# Designing a minibinder against a Pseudomonas conjugal transfer protein

How does a small protein cover greasy side chains when acidic ones lie close by? Burying hydrocarbon is generally favorable, but burying a carboxylate without a partner is costly. That is the problem posed by this largely helical site on a TrbM/KikA/MpfK family conjugal transfer protein from Pseudomonas. All structures and effects on binding described here come from computation, not experiment.

The target sequence is: MKFNRVIAGAMLAGLFALPMPSWADDPCEVTLCMWGAFNGVRPSECSSSYKKYFSIIKKKRGKIRWDQTADAREQYLSKCPTAEKDPINKIQSKFGKALG

The 84-residue starting binder is: QSKESVKNIFKPGYGNADEMIKAIKELIKEVNLSPEEKEAVRKKLKEIKKALEENPGNPRAQLKLLIELIQIKKALIAALKKQQ

Here is the predicted structure of the unmutated complex.
């Protein structure tokens, strides 16, 4: 039982031997992970999605423009065609102007 | 923060486990995997589906399981692109 899980994980990890960015690049994955965070659920599998979401920052003359940052984060989440507007709005109300 | 919030994780689209499992099964047919690797993926899919069905009121477990499905799908897509 446990040996089979390790073998399956090693096979899947071998399948994942291709270079992967340290950040998530799938807006649907990021939206799902940020929705979990809104609901108080932060599994370690979402770490790259948090890094992606919070790395979206708009600056002007070295200062963070929080309204533009929140807008850019919302636009990114909205790239997921199946993400619903109400969950995105709730995510943005809590995290859109935050660093983590 | 009611069942409606949890239902968004499982609605069609990024949270629909049945659609993701179906897509992964089709990808397995296209990727050059050994029979052992294909069976390992199929077994993992069965485990994830069973765990989702056994944890309907557990949003942490369900989120982790949906993310695992997304990661499997992404890895198969990446492998398919590599073999072209």
């Amino acid at each position: 039982m446990k040996f089979n899980r390790v073998i399956a994980g090693a096979m899947l990890a071998g399948l994942f031997a291709l270079p992967m960015p340290s950040w998530a690049d799938d807006p649907c994955e990021v939206t799902l992970c940020m929705w979990g965070a809104f609901n108080g659920v932060r599994p370690s599998e979402c770490s790259s999605s948090y890094k992606k979401y919070f790395s979206i920052i708009k600056k002007k003359r070295g200062k963070i423009r929080w309204d533009q940052t929140a807008d850019a984060r919302e636009q990114y989440l909205s790239k997921c065609p199946t993400a619903e507007k109400d969950p995105i709005n709730k995510i943005q109300s809590k995290f859109g102007k935050a660093l983590g | 923060q009611s069942k409606e919030s949890v239902k968004n994780i499982f609605k069609p689209g990024y949270g629909n486990a049945d659609e993701m499992i179906k897509a992964i099964k089709e990808l397995i047919k296209e990727v050059n995997l050994s029979p052992e690797e294909k069976e390992a993926v199929r077994k993992k899919l069965k485990e994830i589906k069973k765990a989702l069905e056994e944890n309907p009121g557990n949003p942490r477990a369900q989120l982790k399981l949906l993310i695992e499905l997304i990661q499997i799908k992404k890895a198969l897509i990446a492998a398919l692109k590599k073999q072209q």

Replacements are always in the binder, and each trial is compared with the parent sequence, the best design up to that point.

1. In helix 1, binder S5 grazes target W35 and N39, while I9 rests on target L32 and W35. Suppose we claim that S5A+I9V improves predicted binding: do you agree? The model disagrees; it is about equal, and the parent stays. A5 remains peripheral. V9 reaches only W35, but binder F10 now meets target L32, perhaps compensating.

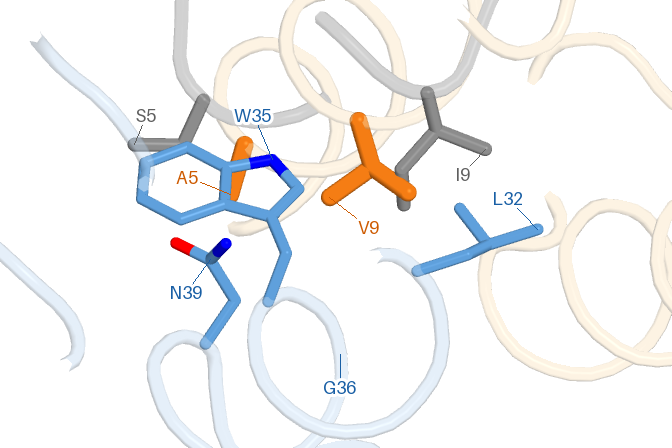
S5A+I9V near target L32, W35 and N39, with old side chains gray, new ones orange and target residues blue. In every panel, a dashed line is a polar contact in that particular model; the description keeps to bonds found in a majority of the models.

2. Binder I9 lies against target L32 and W35, and Q71, in helix 4, hydrogen-bonds to target E29. Can you tell me whether predicted binding gets worse or better with I9Y+Q71I? Worse, most likely, and we discard the pair. The variant cannot be placed reliably, so its contacts are unknown. Tyrosine may crowd the interface, and isoleucine's side chain cannot hydrogen-bond, but neither explanation is tested alone.

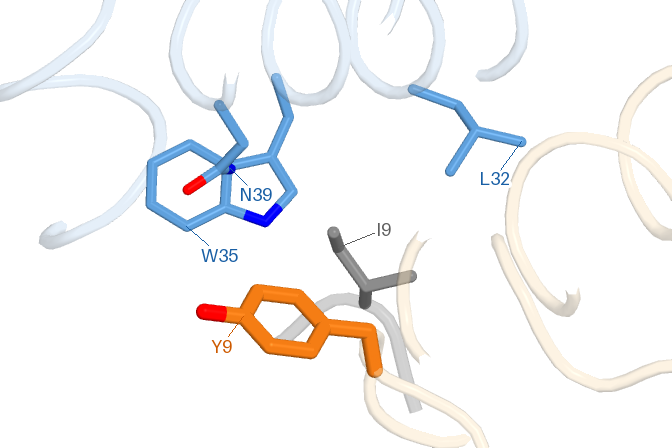
I9Y beside target L32, W35 and N39.

3. Binder P59, early in helix 4, only brushes target V41. How does modelled binding shift, if at all, with P59Q? It hardly shifts, so proline stays. Glutamine leans on V41, and in an adjusted pose binder A79 reaches target F16. Evidently, added contact need not bring a computed gain.

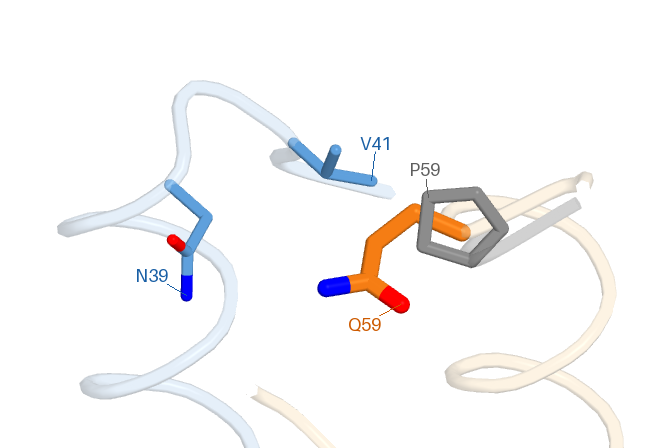
P59Q with target N39 and V41.

4. Binder Y14, in helix 1, sits against target T31, T82 and A83, and Q71 has its hydrogen bond to target E29. What is your verdict on Y14F+Q71R: tighter, looser or the same? Tighter, by prediction, and this becomes the parent sequence. F14 trades target T82 for the greasy L32. R71 forms a salt bridge with target E29, which binder K74 gives up, and hydrogen-bonds to the backbone of target E45. Both replacements make chemical sense, and we cannot divide the credit.

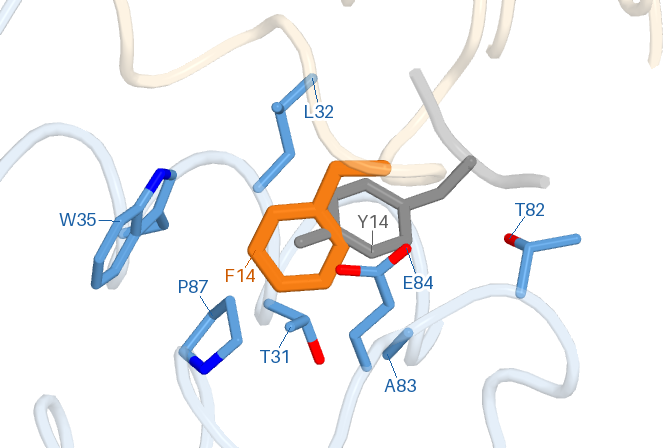
Y14F among target T31, L32, W35, T82 and A83.

5. Binder K74, in helix 4, now lies against target D26 and hydrogen-bonds to the backbone of target S22. Does computed binding rise after K74H? No, it stays flat, and we keep lysine. Histidine scarcely reaches either residue, while binder I70 settles onto target L32. The lysine's contacts may be worth little, or the repacking may offset their loss.

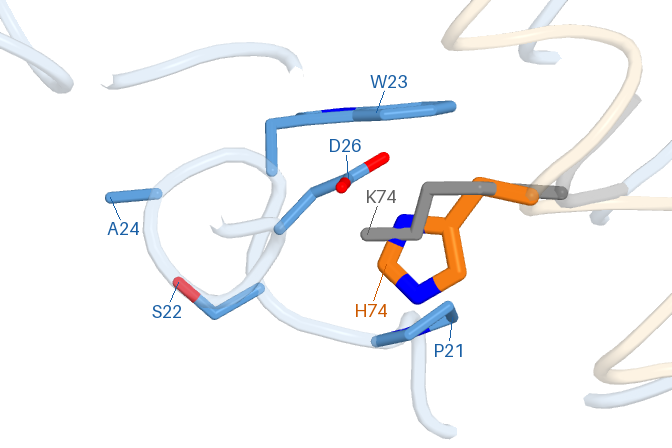
K74H near target S22, W23 and D26.

6. Along helix 4, binder R60 touches target V41 and P43, E68 skims target M11, and K74 meets target S22 and D26. Would you agree that R60E+E68Q+K74R makes a better predicted binder? The model agrees, and all three carry forward. E60 retains V41, and Q68 has no lasting contact. R74 keeps the S22 hydrogen bond and forms salt bridges with both target D26 and E29. Its broad, charged tip is a plausible source of the gain, though that is not isolated.

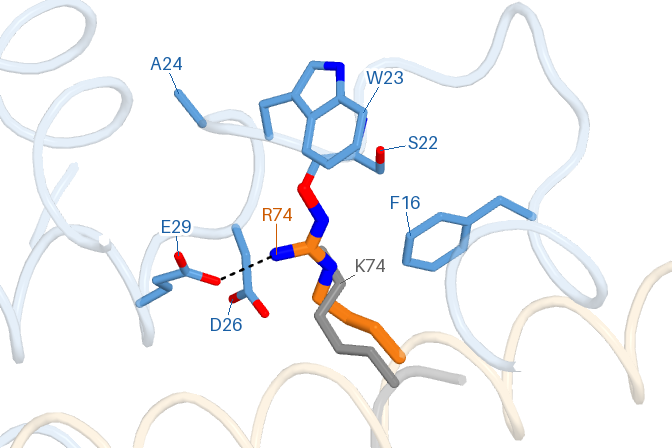
K74R with target S22, D26 and E29.

7. Binder R71 now engages target E29 and the E45 backbone, while R74 engages target S22, D26 and E29. Is predicted binding worse or better with R71W+R74N? Worse, most likely, so the arginines stay. W71 hydrogen-bonds to target E29 and rests on E45, and N74 hydrogen-bonds to target D26. The salt bridges are gone, suggesting that neutral donors are poor substitutes beside these acids.

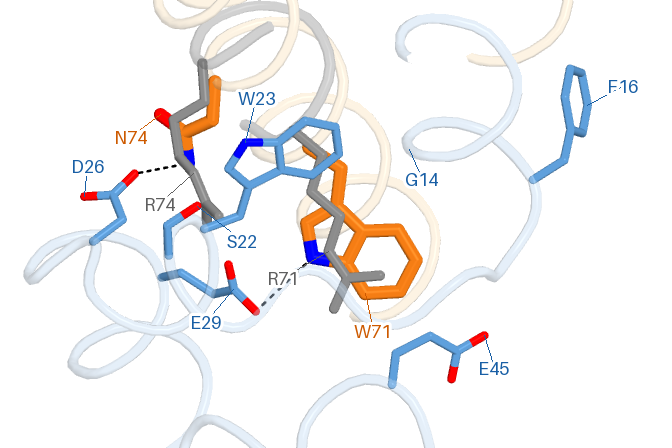
R71W+R74N facing target D26, E29 and E45.

8. In helix 1, binder F10 covers target L32 and W35, and G13 grazes target T82 and E84; R71 still holds target E29 and E45. How does modelled binding shift with F10Y+G13N+R71K? Sharply downward, and the parent stands. Y10 only skims target L32, N13 target W35, and K71 target E29. Lysine preserves the charge but not the salt bridge; the added polar groups in helix 1 may also hurt.

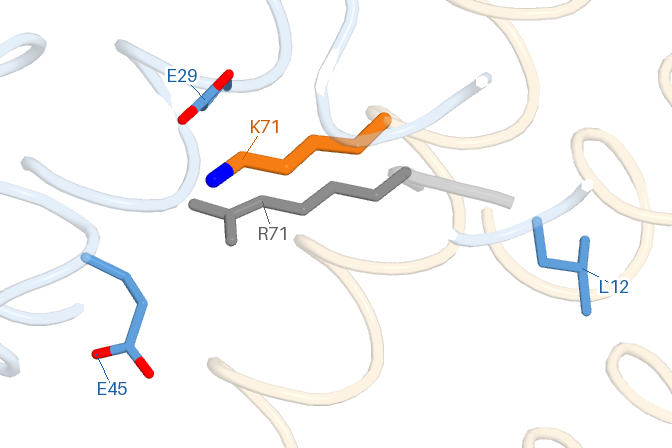
R71K near target L12, E29 and E45.

9. Binder K7 has no stable target contact, I9 touches target N39 and makes a backbone hydrogen bond to target W35, and R71 pairs with target E29. Your verdict on K7R+I9V+R71M: tighter, looser or the same? Far looser, the model predicts, so we drop it. R7 stays unengaged, V9 finds target L32, W35, E84 and P87 in a shifted pose, and M71 merely brushes target F16. Since I9V was tolerated in trial 1, losing the arginine is the likelier cause.

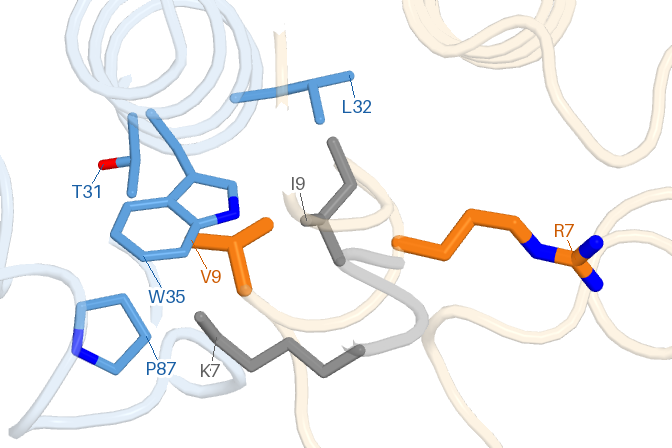
K7R+I9V near target T31, L32, W35 and P87, with the old binder laid onto the new pose.

10. Binder E37, in helix 3, touches target F3, and L63, in helix 4, nestles among target L32, V41 and P43. Does computed binding rise after E37D+L63Q? No, it falls steeply, and neither is kept. D37 skims target G14 and A17. Q63 retains L32 and P43 and hydrogen-bonds to the L32 backbone, but loses V41. An amide probably suits this hydrophobic patch poorly, although E37D may contribute.

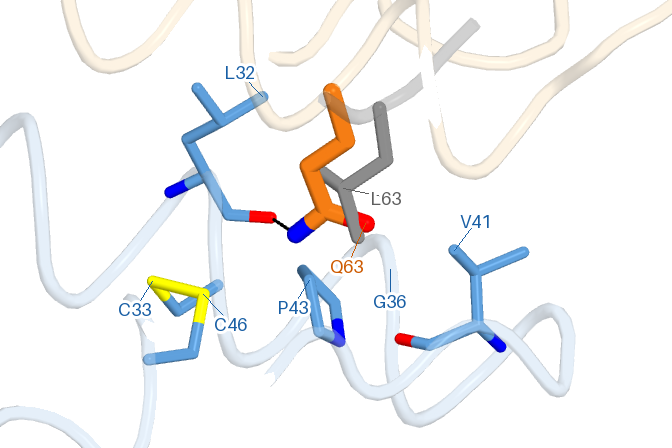
L63Q among target L32, V41, P43 and C46.

11. Binder I9 meets target W35 and N39, R71 holds target E29 and E45, and A75, in helix 4, touches target L15. I claim that I9V+R71K+A75L improves predicted binding: agree or disagree? Disagree; it is predicted to bind worse, and the parent remains. L75 spreads over target M11, L15 and W23, but V9 hardly reaches W35, and K71 turns to W23. Once more lysine misses the salt bridge, which the extra hydrophobic contact apparently cannot replace.

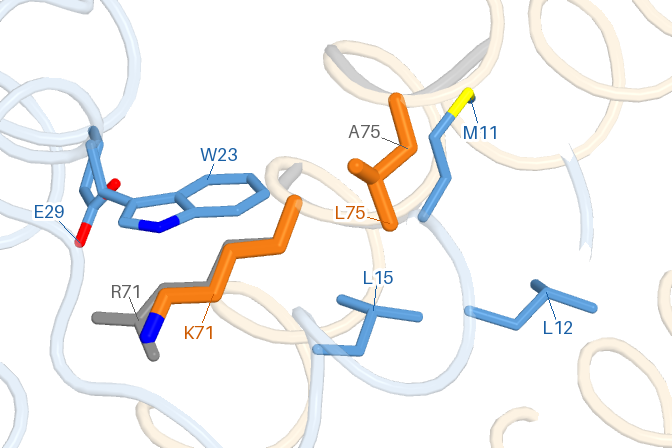
R71K+A75L near target M11, L15, W23 and E29, with the old binder laid onto the new pose.

12. Binder G13 makes only glancing contact with target T82 and E84. Can you tell me whether predicted binding gets worse or better with G13A? Better, most likely, and we have a new parent sequence. A13 tucks against target W35 and P87. As the pose shifts, the backbones of binder P12 and F14 gain hydrogen bonds to the target's E84 backbone and T82, respectively, though F10 and F14 surrender some packing. This replacement stands alone, so it earns the credit, probably by filling a small gap and perhaps by steadying helix 1.

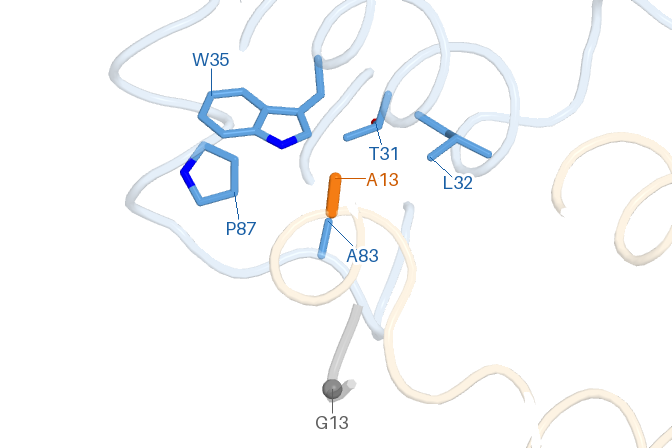
G13A with target L32, W35 and P87, with the old binder laid onto the new pose.

13. In helix 4, binder L66 rests on target L32, and I72 brushes target L15. How does modelled binding shift, if at all, with L66I+I72L? It shifts downward, so both are set aside. I66 still meets L32 and L72 reaches target M11, but binder L63 loses target V41 and binder I67 loses target C33. These swaps only move a branch point, which suggests that shape matters as well as greasiness.

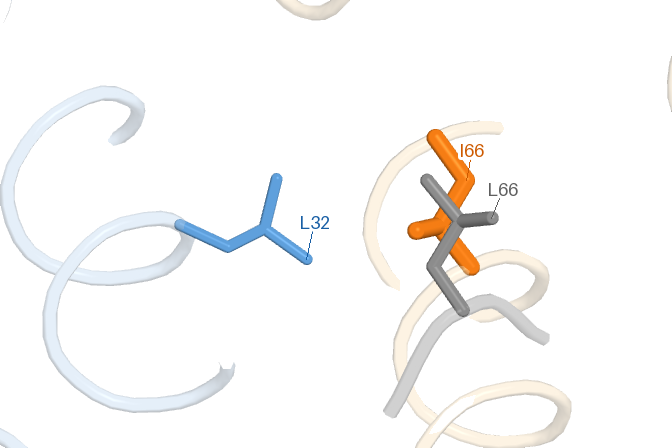
L66I beside target L32.

14. Binder L63 now contacts target L32, V41, P43 and C46, L66 touches target L32, and A75 touches target M20. What verdict would you give L63V+L66F+A75D? Much looser, by prediction, and the parent holds. V63 keeps only P43, F66 stays on L32, and D75 lies against target W23. The backbone hydrogen bonds of binder P12 and F14 vanish. An underfilled patch, a bulky ring and an acid in greasy surroundings could each be responsible.

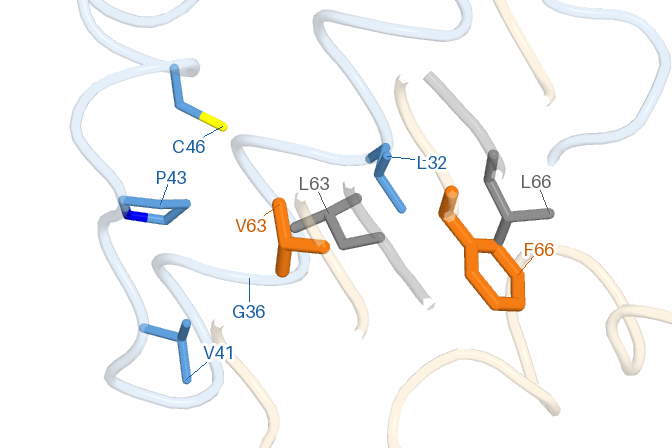
L63V+L66F with target L32, V41, P43 and C46.

15. Binder A13 sits on target W35 and P87, F14 covers target L32 and bonds through its backbone to T82, and A75 meets target M20. Does computed binding rise after A13S+F14I+A75F? No, it falls, and we keep the parent. S13 hydrogen-bonds to target E84 and the T82 backbone, I14 scarcely touches L32, and F75 meets target L15. The new polar contacts seemingly do not repay the lost packing and backbone bonds.

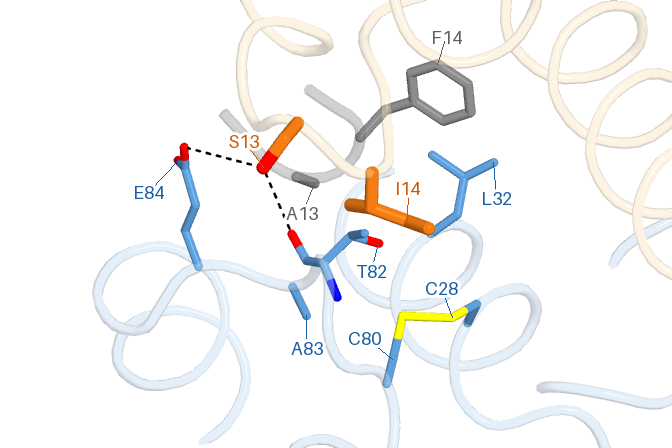
A13S+F14I near target L32, T82, A83 and E84, with the old binder laid onto the new pose.

16. Binder G15, in a loop, grazes target T82, while K44, in helix 3, has no consistent partner. Would you agree that G15H+K44Y makes a better predicted binder? The model disagrees; it binds worse by prediction and is not kept. H15 rests on T82 and Y44 on target A10 and L15, while binder F14 loses its backbone bond to T82. The loop may need glycine's flexibility, but the contacts do not settle this.

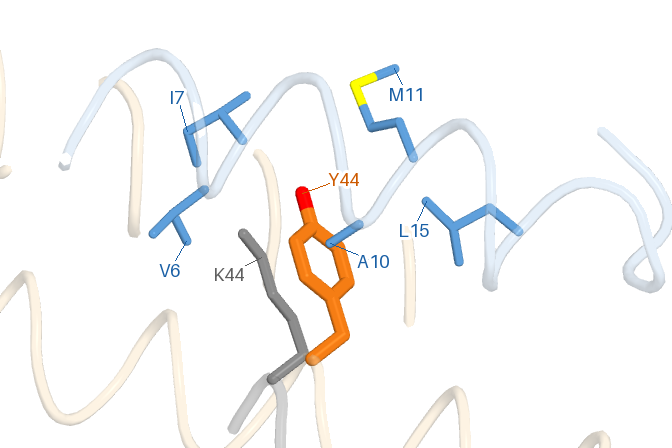
K44Y near target A10, M11 and L15.

The best design comes from trial 12 and carries G13A+Y14F+R60E+E68Q+Q71R+K74R. It has a confidently modelled interface and is predicted to bind far better than the start.

Its sequence is: QSKESVKNIFKPAFGNADEMIKAIKELIKEVNLSPEEKEAVRKKLKEIKKALEENPGNPEAQLKLLIQLIRIKRALIAALKKQQ

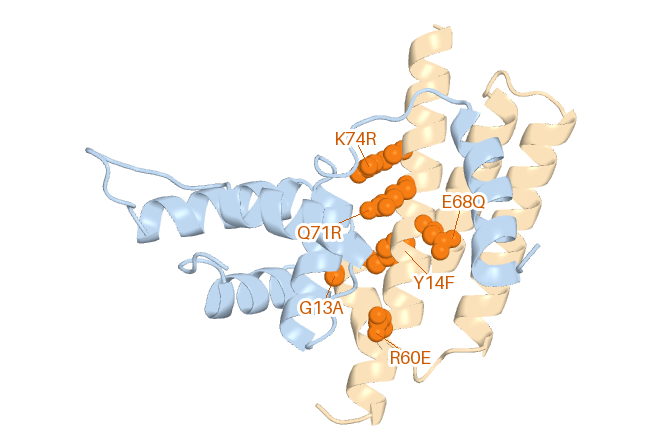
The whole final complex, with the target pale blue, the binder pale orange and side chains that differ from the start as orange spheres.

So what does this target want? The predictions favor a fitted hydrophobic surface around target L32, supplied by binder F10, F14, L63 and L66, with L63 also reaching target V41, P43 and C46, and I67 covering target C33. They favor a small nonpolar side chain at binder position 13, against target W35 and P87, with nearby backbone bonds to target W35, T82 and E84. Beside target D26 and E29, they favor arginines at binder positions 71 and 74.

They argue against giving up R71, even for lysine, against polar or shorter side chains at binder position 63, and against reshaping L66, although these warnings all come from combined replacements. Reaching for more contact from binder positions 44, 59 or 75 brings no predicted gain in the variants tried.